# An antibody Fv against a DUF4160 domain-containing protein

The surface this antibody covers is mostly helical, with lysines toward one end and an exposed phenylalanine, flanked by arginines, toward the other. It belongs to a DUF4160 domain-containing protein from Flavobacteriaceae.

Target sequence: MPTLLKKNGFRYFFYSNEHLPKHIHVEGKGGEAKIELDSLTLINAFNLKKKDLTVIIKTVTNQRFFFIRKWDEFYSI

Starting Fv: VH: QVQLQQPGAEVVKPGASVRLSCKASGYTFTDYYMNWVKQRPGQGLEWIGNIDPQDGETNHNEKFKSKATLTADTSSSTAYMQLSSLTSDDSAVYYCARLYDDLTDLGYWGQGTTLTVSS VL: DVQMTQSPASLSVSVGETVTITCRASENIYGILAWYQQKQGKSPQLLVYAADKLAAGVPSRFSGSGSGTQYSLKINSLQSEDFGSYYCQHNNAPSMTFGSGTKLEIK

The two are predicted to dock like this:
């Protein structure tokens, strides 16, 4: 799975097969999260501290356009 | 109550440097990027850059990359912008601004610092 | 880089009129567009985010619309407090791009 970004101990990536709505997967520090890109809604999170979830949301918010662009490139939308 | 406090005015000589400050309160300073925006008199808004106070990562508008240096002091919850080699083109109001919580839009603005570069 | 073209540069209008301001992006920006109001001598204030969602406390006479490369801010039944400057803005992460602005003046 190609990593799009690494920051603060987390990697941000897509799986090879993805479906709408557009979203980003996050993995690190023994946990994982999935965030919908259009609304910045946390779809789910497992084994992450509140502090780390805040960092993830900050990063996804700051990189939202980059991730949406990469989604369209990867899935020919 | 998110507040971004900036000094009202600074007057400096051409060729000098200045460090503008933005003191944040009412939220966890390291949770959000701090943005800087320039507005010359009677002109529009220009994004200068931002900083992540947590790790010091900065991003710049290419136009300002050699002009502006962004730093943050987490112990005082204060972001700084140093402007170097000042000219009359640097005379402007400079805002610090933060995104709304989970939005990509600047919802919290300082009152701005009016910088005058004068002989 | 994404460029934002905002029009018109200025308008002279009367209280009670309806105004439309447009912003065009050089490429698809996926609705990642905001509108700001700046009154004389004040900081900008967020009006609309995500192209069509009103920020908290913004009167319903303001509305945003658009998709792809074309976006608009509409102000129905202008009030005296609505005069000032308006800016569109796209967050093209990590950077931000403002439109050139529209000055709304009393006729």
């Amino acid at each position: 799975m190609p990593t799009l970004l690494k920051k603060n101990g987390f990697r941000y990536f897509f799986y090879s097969n993805e479906h709408l709505p557009k979203h980003i997967h996050v993995e690190g520090k023994g946990g994982e999260a999935k965030i919908e890109l259009d609304s910045l809604t946390l779809i789910n999170a497992f084994n992450l501290k509140k502090k780390d979830l805040t960092v993830i949301i900050k990063t996804v918010t700051n990189q939202r356009f980059f991730f949406i662009r990469k989604w369209d490139e990867f899935y020919s939308i | 109550q998110v507040q971004l406090q900036q000094p009202g005015a600074e007057v400096v000589k051409p060729g000098a440097s200045v460090r503008l400050s933005c003191k944040a309160s009412g939220y966890t300073f390291t949770d959000y990027y701090m943005n800087w925006v320039k507005q010359r008199p009677g002109q529009g808004l220009e994004w200068i850059g931002n900083i992540d106070p947590q790790d010091g990562e900065t991003n710049h508008n290419e136009k300002f990359k050699s002009k502006a240096t962004l730093t943050a002091d987490t112990s005082s919850s204060t972001a700084y912008m140093q402007l170097s080699s000042l000219t009359s083109d640097d005379s402007a109001v400079y805002y610090c601004a933060r995104l709304y919580d989970d939005l990509t839009d600047l919802g919290y603005w300082g009152q701005g610092t009016t910088l005058t570069v004068s002989s | 880089d994404v460029q934002m073209t905002q029009s018109p540069a200025s308008l002279s209008v009367s209280v009670g009129e309806t105004v439309t301001i447009t912003c065009r992006a050089s490429e698809n920006i996926y609705g990642i567009l905001a509108w700001y109001q700046q009154k004389q001598g004040k900081s900008p204030q967020l009006l609309v985010y995500a192209a069509d969602k009103l920020a908290a406390g913004v009167p319903s006479r303001f509305s945003g619309s658009g998709s792809g490369t074309q976006y608009s801010l509409k102000i129905n039944s202008l009030q005296s407090e609505d005069f000032g400057s308006y800016y569109c803005q796209h967050n093209n992460a990590p950077s931000m791009t403002f439109g050139s602005g529209t000055k709304l003046e009393i006729k």

Computation, rather than measurement, supplies every structure here and every verdict on whether an edit strengthens, weakens or maintains binding. Binder residues are marked HC (heavy chain) or LC (light chain), numbered sequentially along each; unmarked residues are the target's. Each design is built from and compared with the best so far, the incumbent.

## The aromatic and charged ends of the site

What happens if HC Asp55→Glu joins LC Tyr30→Met, Asn91→Asp and Asn92→Tyr? The set is predicted to be very harmful, and the complex can no longer be modelled reliably. In the incumbent, HC Asp55 forms a salt bridge with Lys7, while LC Tyr30 lies against Phe65 and Ile68 and hydrogen-bonds to Asp72. Methionine cannot donate that bond, though no edit can be blamed individually.

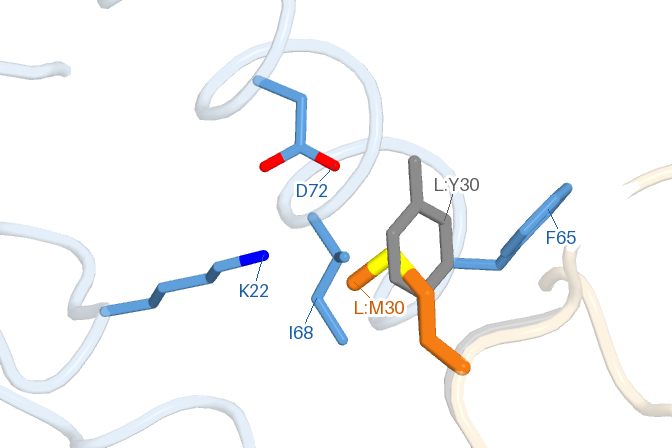
LC Tyr30→Met overlaid on the earlier pose near Phe65, Ile68 and Asp72, with the old side chain gray, the new orange and the target blue. Throughout, dashed lines are the polar contacts of just the one model drawn; the description keeps to bonds found in a majority of the models.

How about LC Tyr30→Phe, together with LC Asn28→Leu, LC Asn91→Ser and HC Thr104→Ser? This too is predicted to be very harmful, leaving the placement uncertain. Phenylalanine keeps the ring but lacks the hydroxyl for Asp72, and serine lacks a methyl that may help HC Thr104 fit against Thr61 and Arg64. Either loss could matter.

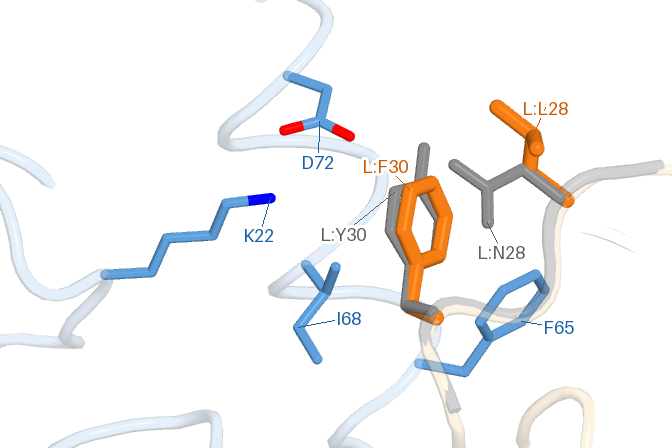
LC Tyr30→Phe and Asn28→Leu overlaid on the earlier pose, with Phe65, Ile68 and Asp72.

What do HC Asp31→Tyr in CDR1 and Asp52→Gly in CDR2 do? Together they are predicted to be strongly harmful, and no dependable pose emerges. HC Asp31 rests on Thr54, while HC Asp52 pairs with both Lys7 and Lys58. Glycine would forfeit two salt bridges at once.

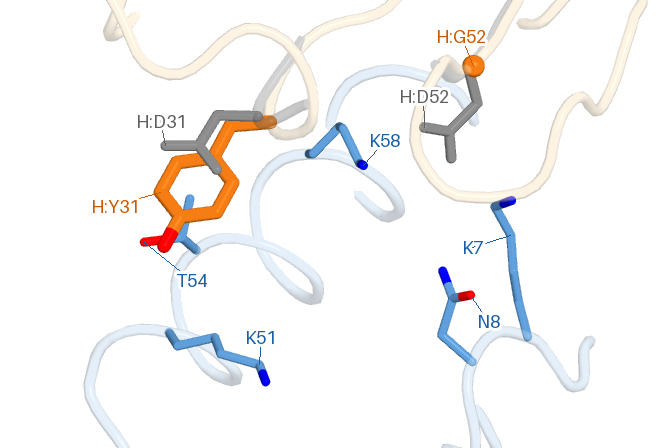
HC Asp31→Tyr and Asp52→Gly overlaid on the earlier pose, with Lys7, Thr54 and Lys58.

And HC Asp52→Arg alone? It is predicted to be very harmful, again without a settled pose. A positive charge between two lysines probably turns attraction into repulsion. Both replacements point to a need for the carboxylate.

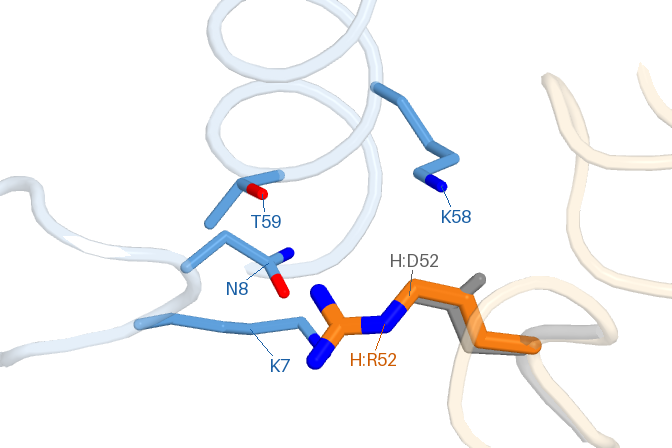
HC Asp52→Arg overlaid on the earlier pose, with Lys7 and Lys58.

## Loops along the helical face

What does LC Pro94→Thr do in CDR3? The edit is predicted to be severely harmful, with no convincing complex. The proline only grazes Asn62 and Gln63, so contacts explain little. Its ring restricts the backbone and may hold the loop in shape.

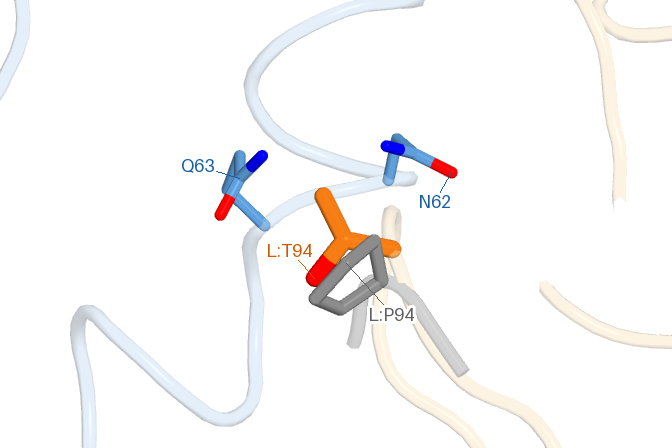
LC Pro94→Thr overlaid on the earlier pose, with Asn62 and Gln63.

How do LC Ile29→Glu and Ala93→Val fare? The pair is predicted to be very harmful, and its position on the target is unresolved. LC Ile29 brushes Phe65, an unwelcoming neighbour for a charge. LC Ala93 sits against Gln63, where a branched side chain may lack room.

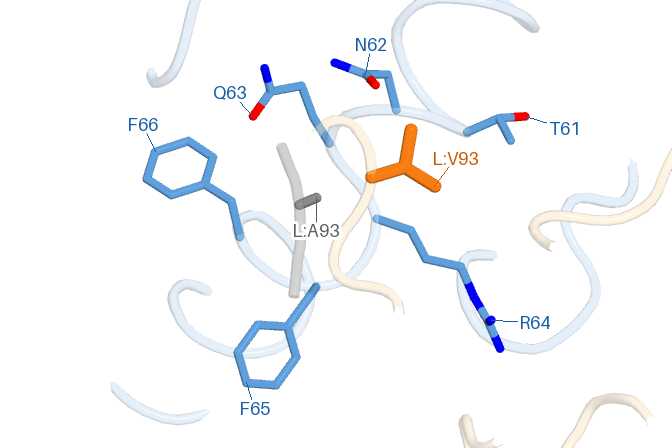
LC Ala93→Val overlaid on the earlier pose, with Asn62, Gln63 and Phe65.

What about HC Gln54→Tyr in CDR2 with Leu99→Arg in CDR3? These edits are predicted to be very helpful, and the design becomes the incumbent. HC position 54 trades a hydrogen bond to Lys58 for a ring lying across Asn8, Lys51 and Val55. HC Arg99 presses on Thr61, which leucine hardly reached. Both plausibly bury more surface.

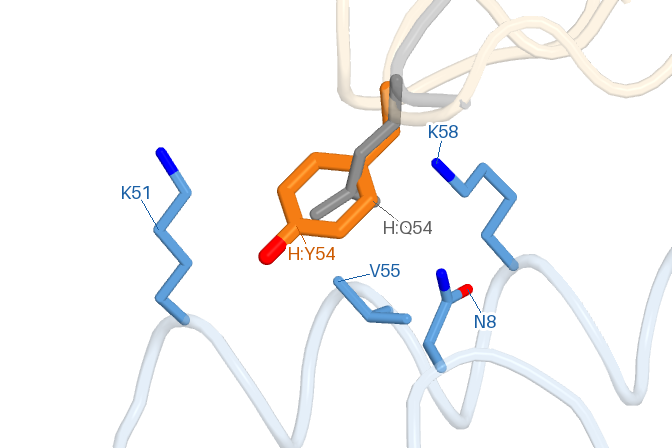
HC Gln54→Tyr, with Asn8, Lys51, Val55 and Lys58.

Where do HC Tyr33→Ile and LC Pro94→Ser lead? They are predicted to be strongly harmful, yielding no trustworthy pose. HC Tyr33 lies against Lys58 and Asn62 and hydrogen-bonds to the latter, which isoleucine's side chain cannot do. Losing the LC proline, which scarcely contacts the target, may also loosen its loop.

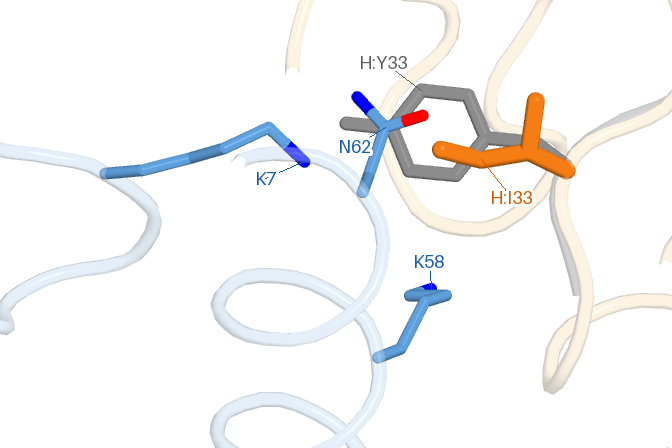
HC Tyr33→Ile overlaid on the earlier pose, with Lys58 and Asn62.

What follows from HC Asp31→Glu and Tyr54→Glu plus LC Ala93→Leu and Pro94→Asn? The combination is predicted to be very harmful, and its docking is unclear. It removes the ring covering Val55, puts bulk where LC Ala93 meets Asn62 and Gln63, and again replaces the proline. These effects cannot be separated.

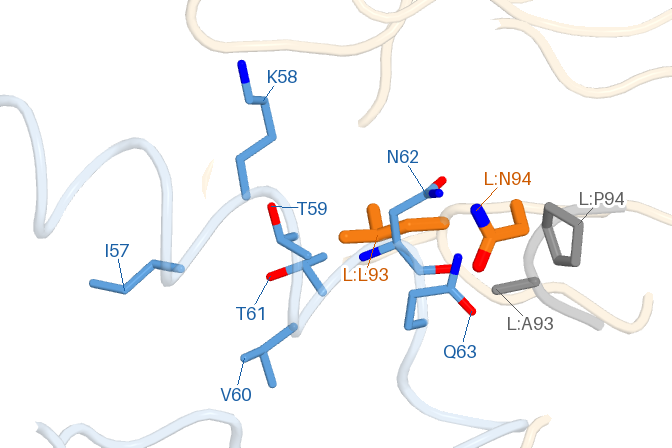
LC Ala93→Leu and Pro94→Asn overlaid on the earlier pose, with Asn62 and Gln63.

## The light chain around Phe65

What does swapping isomers, LC Ile32→Leu in CDR1, do? It is predicted to be helpful and is carried forward. Both side chains touch Arg64 and Phe65, so the local contacts do not explain the gain. Elsewhere, HC Leu103 now meets Ser39 and Leu40, and HC Asp55 settles against Asn8, while HC Thr104 leaves Thr61 and LC Ala93 leaves Gln63. The different branching may subtly reseat the Fv.

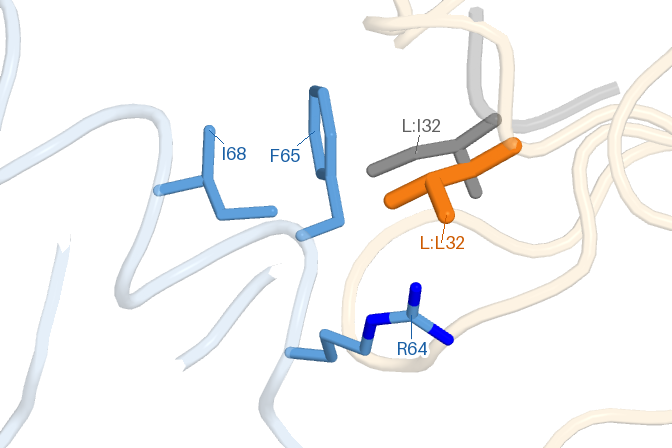
LC Ile32→Leu, with Arg64 and Phe65.

Now what of LC Leu32→Glu with HC Asp55→Glu? The pair is predicted to be highly harmful, with no reliable arrangement. Although Arg64 is nearby, glutamate would put a charge against Phe65. Lengthening HC Asp55 could also disturb its bonds to Lys7 and Asn8.

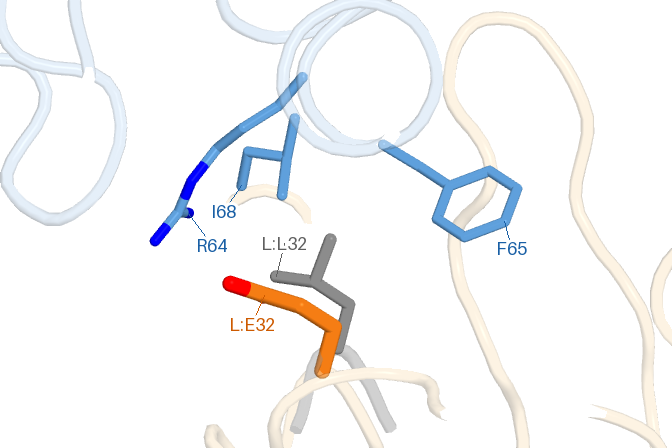
LC Leu32→Glu overlaid on the earlier pose, with Arg64 and Phe65.

How does LC Pro94→Asn behave by itself? It is predicted to be very harmful. The pose shifts: where proline skimmed Phe66, asparagine skims Leu5 and Lys6. HC Asn50 loses its hydrogen bond to Asn62, HC Asp55 its packing on Asn8, and HC Leu103 its contact with Ser39. Such distant losses fit a structural role for the proline.

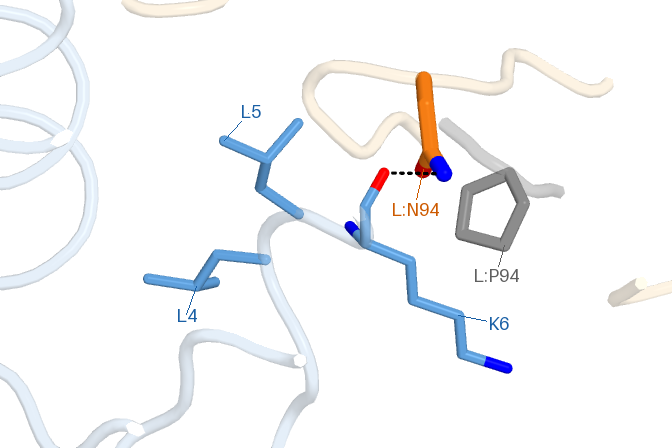
LC Pro94→Asn near Leu5 and Lys6, with the old binder overlaid on the new pose.

## From the heavy chain's CDR2 across to the CDR3 loops

What if HC Tyr54→Phe accompanies LC Glu27→Ser, Leu32→Asp and Ser95→Asp? The design is predicted to be very harmful, with an indeterminate pose. It removes LC Glu27's salt bridge to Arg69 and puts acids at two positions bordering Phe65. That leaves us unable to judge whether HC Tyr54 needs its hydroxyl.

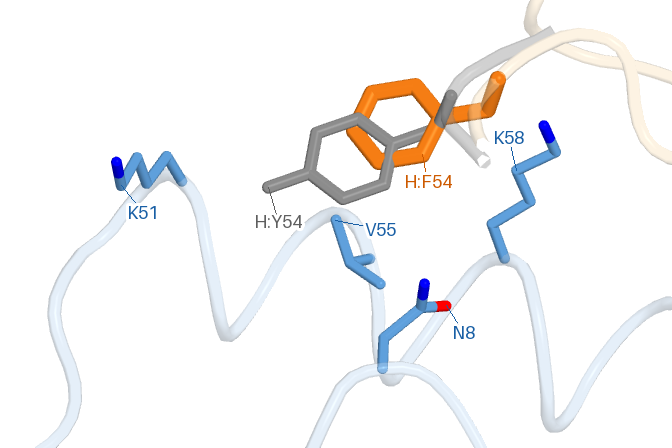
HC Tyr54→Phe, with Asn8, Lys51 and Val55.

What does the lone reversion HC Tyr54→Gln show? It is predicted to be harmful. Glutamine makes only glancing contact with Asn8 and Lys58, giving up the ring's coverage of Lys51 and Val55. This isolates a contribution from the tyrosine, probably through its broad face.

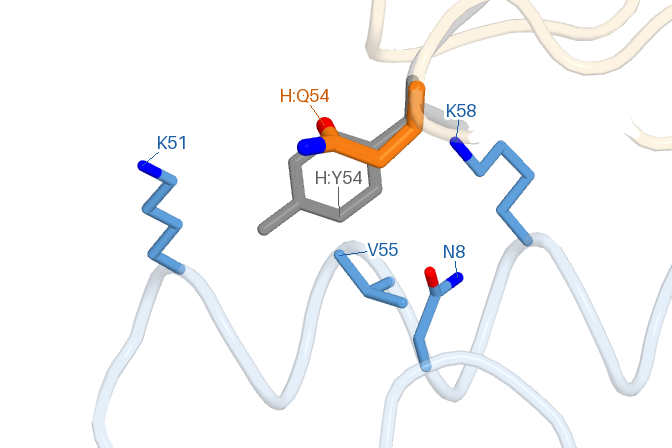
HC Tyr54→Gln, with Asn8, Lys51, Val55 and Lys58.

And HC Tyr54→Gln combined with HC Asp102→Val, LC Asn92→Asp and LC Pro94→Asn? This is predicted to be very harmful. HC Val102 keeps Ile57 and adds Leu40, and LC Asp92 stays against Phe65. However, HC Gln54 hardly engages, and LC Asn94 has no lasting contact. Those last two edits are each unfavourable alone and probably outweigh any gain.

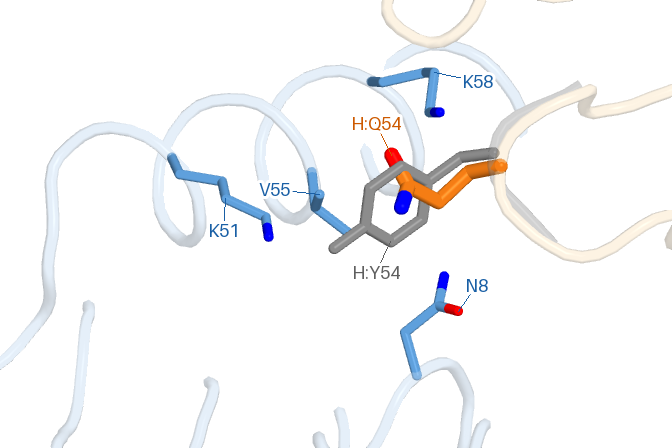
HC Tyr54→Gln in the combined design, with Asn8, Val55 and Lys58.

How do HC Asp102→Pro and Leu106→Tyr fare with LC Asn92→Asp and Ala93→Ser? They are predicted to be helpful, and all four enter the incumbent. LC Ala93 made one backbone-to-backbone hydrogen bond with Asn62; serine bonds to the backbone of Asn62, Phe65 and Phe66 and nestles against Gln63 and Phe66. HC Pro102 adds Thr61 to the existing Ile57 contact.

Meanwhile, HC position 106 stays clear of the target, LC Asp92 eases away from Phe65, LC Leu32 leaves Arg64, and HC Asn50 loses its bond to Asn62. The serine and proline are plausible contributors, but neither is tested alone.

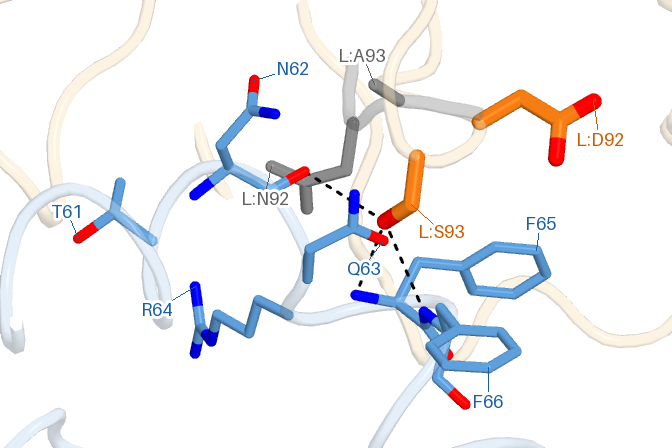
LC Ala93→Ser and Asn92→Asp, with Asn62, Gln63, Phe65 and Phe66.

What comes of HC Thr30→Trp and Tyr33→Leu with LC Leu32→Phe and Pro94→Asn? The edits are predicted to be strongly harmful. LC Phe32 adds Arg64 and Ile68 to its Phe65 contact, and LC Asn94 hydrogen-bonds to Gln63. But HC position 30 loses its hydrogen bond to Lys51, and HC position 33 loses both Lys58 and its bond to Asn62. Neighbouring HC contacts with Thr54 and Lys51 also go, so the light chain's gains apparently fail to compensate.

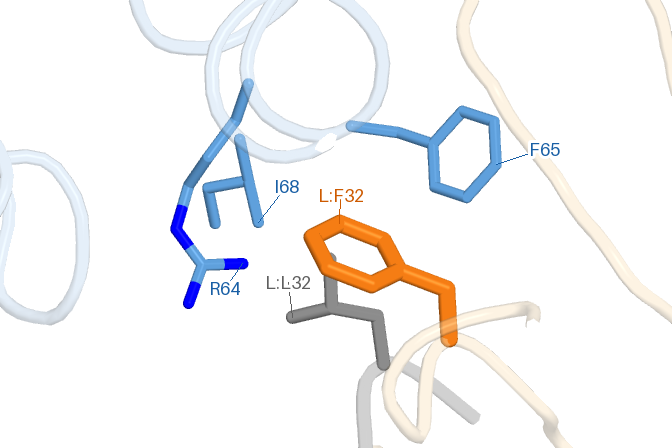
LC Leu32→Phe, with Arg64, Phe65 and Ile68.

What about HC Tyr32→Gln, Tyr54→Lys, Asp55→Glu and Leu103→Trp? This set is predicted to be very harmful. HC Lys54 retains only Val55 and brings positive charge to a lysine-rich patch. HC Glu55 keeps Asn8 but loses the Lys7 salt bridge. HC Trp103 exchanges packing on Ser39 and Leu40 for a hydrogen bond to Ser39's backbone, while HC position 32 remains peripheral. New contacts elsewhere, including HC Tyr33 to Lys7, seem insufficient.

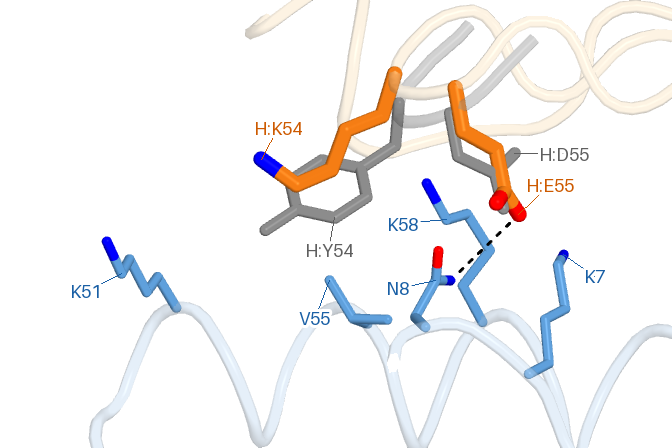
HC Tyr54→Lys and Asp55→Glu, with Lys7, Asn8, Lys51 and Val55.

## What this surface asks of a binder

The best design carries HC Tyr54, Arg99, Pro102 and Tyr106 with LC Leu32, Asp92 and Ser93. It has a confidently modelled interface and is predicted to bind much better than the starting Fv.

Final Fv: VH: QVQLQQPGAEVVKPGASVRLSCKASGYTFTDYYMNWVKQRPGQGLEWIGNIDPYDGETNHNEKFKSKATLTADTSSSTAYMQLSSLTSDDSAVYYCARRYDPLTDYGYWGQGTTLTVSS VL: DVQMTQSPASLSVSVGETVTITCRASENIYGLLAWYQQKQGKSPQLLVYAADKLAAGVPSRFSGSGSGTQYSLKINSLQSEDFGSYYCQHNDSPSMTFGSGTKLEIK

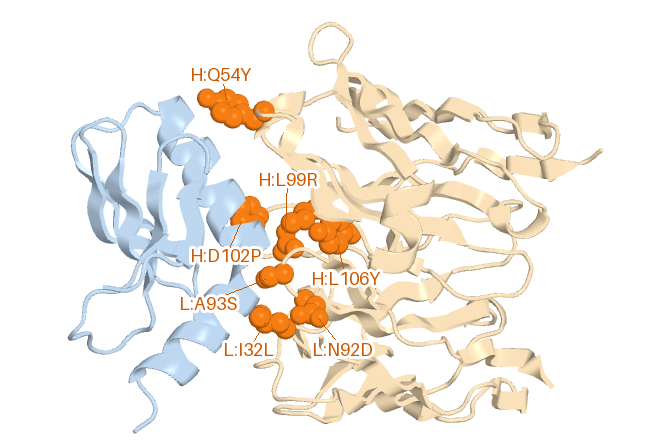
The final complex, target pale blue and binder pale orange, with side chains that differ from the start as orange spheres.

At the lysine end, the predictions favor acids at HC 52, 55 and 57 around Lys7, with HC Asp52 also serving Lys58. They favor tyrosine at HC 54 over Asn8, Lys51 and Val55, and keep hydroxyls at HC Thr30 and Tyr33 for Lys51 and Asn62. HC Arg99, Pro102 and Leu103 cover Thr61, Ile57 and Leu40.

At the other end, the favored design surrounds Phe65 with LC Val2, Ile29, Tyr30, Leu32 and His90. LC Tyr30 bonds to Asp72, LC Glu27 pairs with Arg69, and the small, polar LC Ser93 engages the helix backbone.

The clearest things to avoid are replacing LC Pro94, reversing the charge at HC 52 and giving up the ring at HC 54. Acids at LC 29 or 32, larger hydrophobic groups at LC 93 and glutamate at HC 55 also look unfavourable, though only in combination with other edits.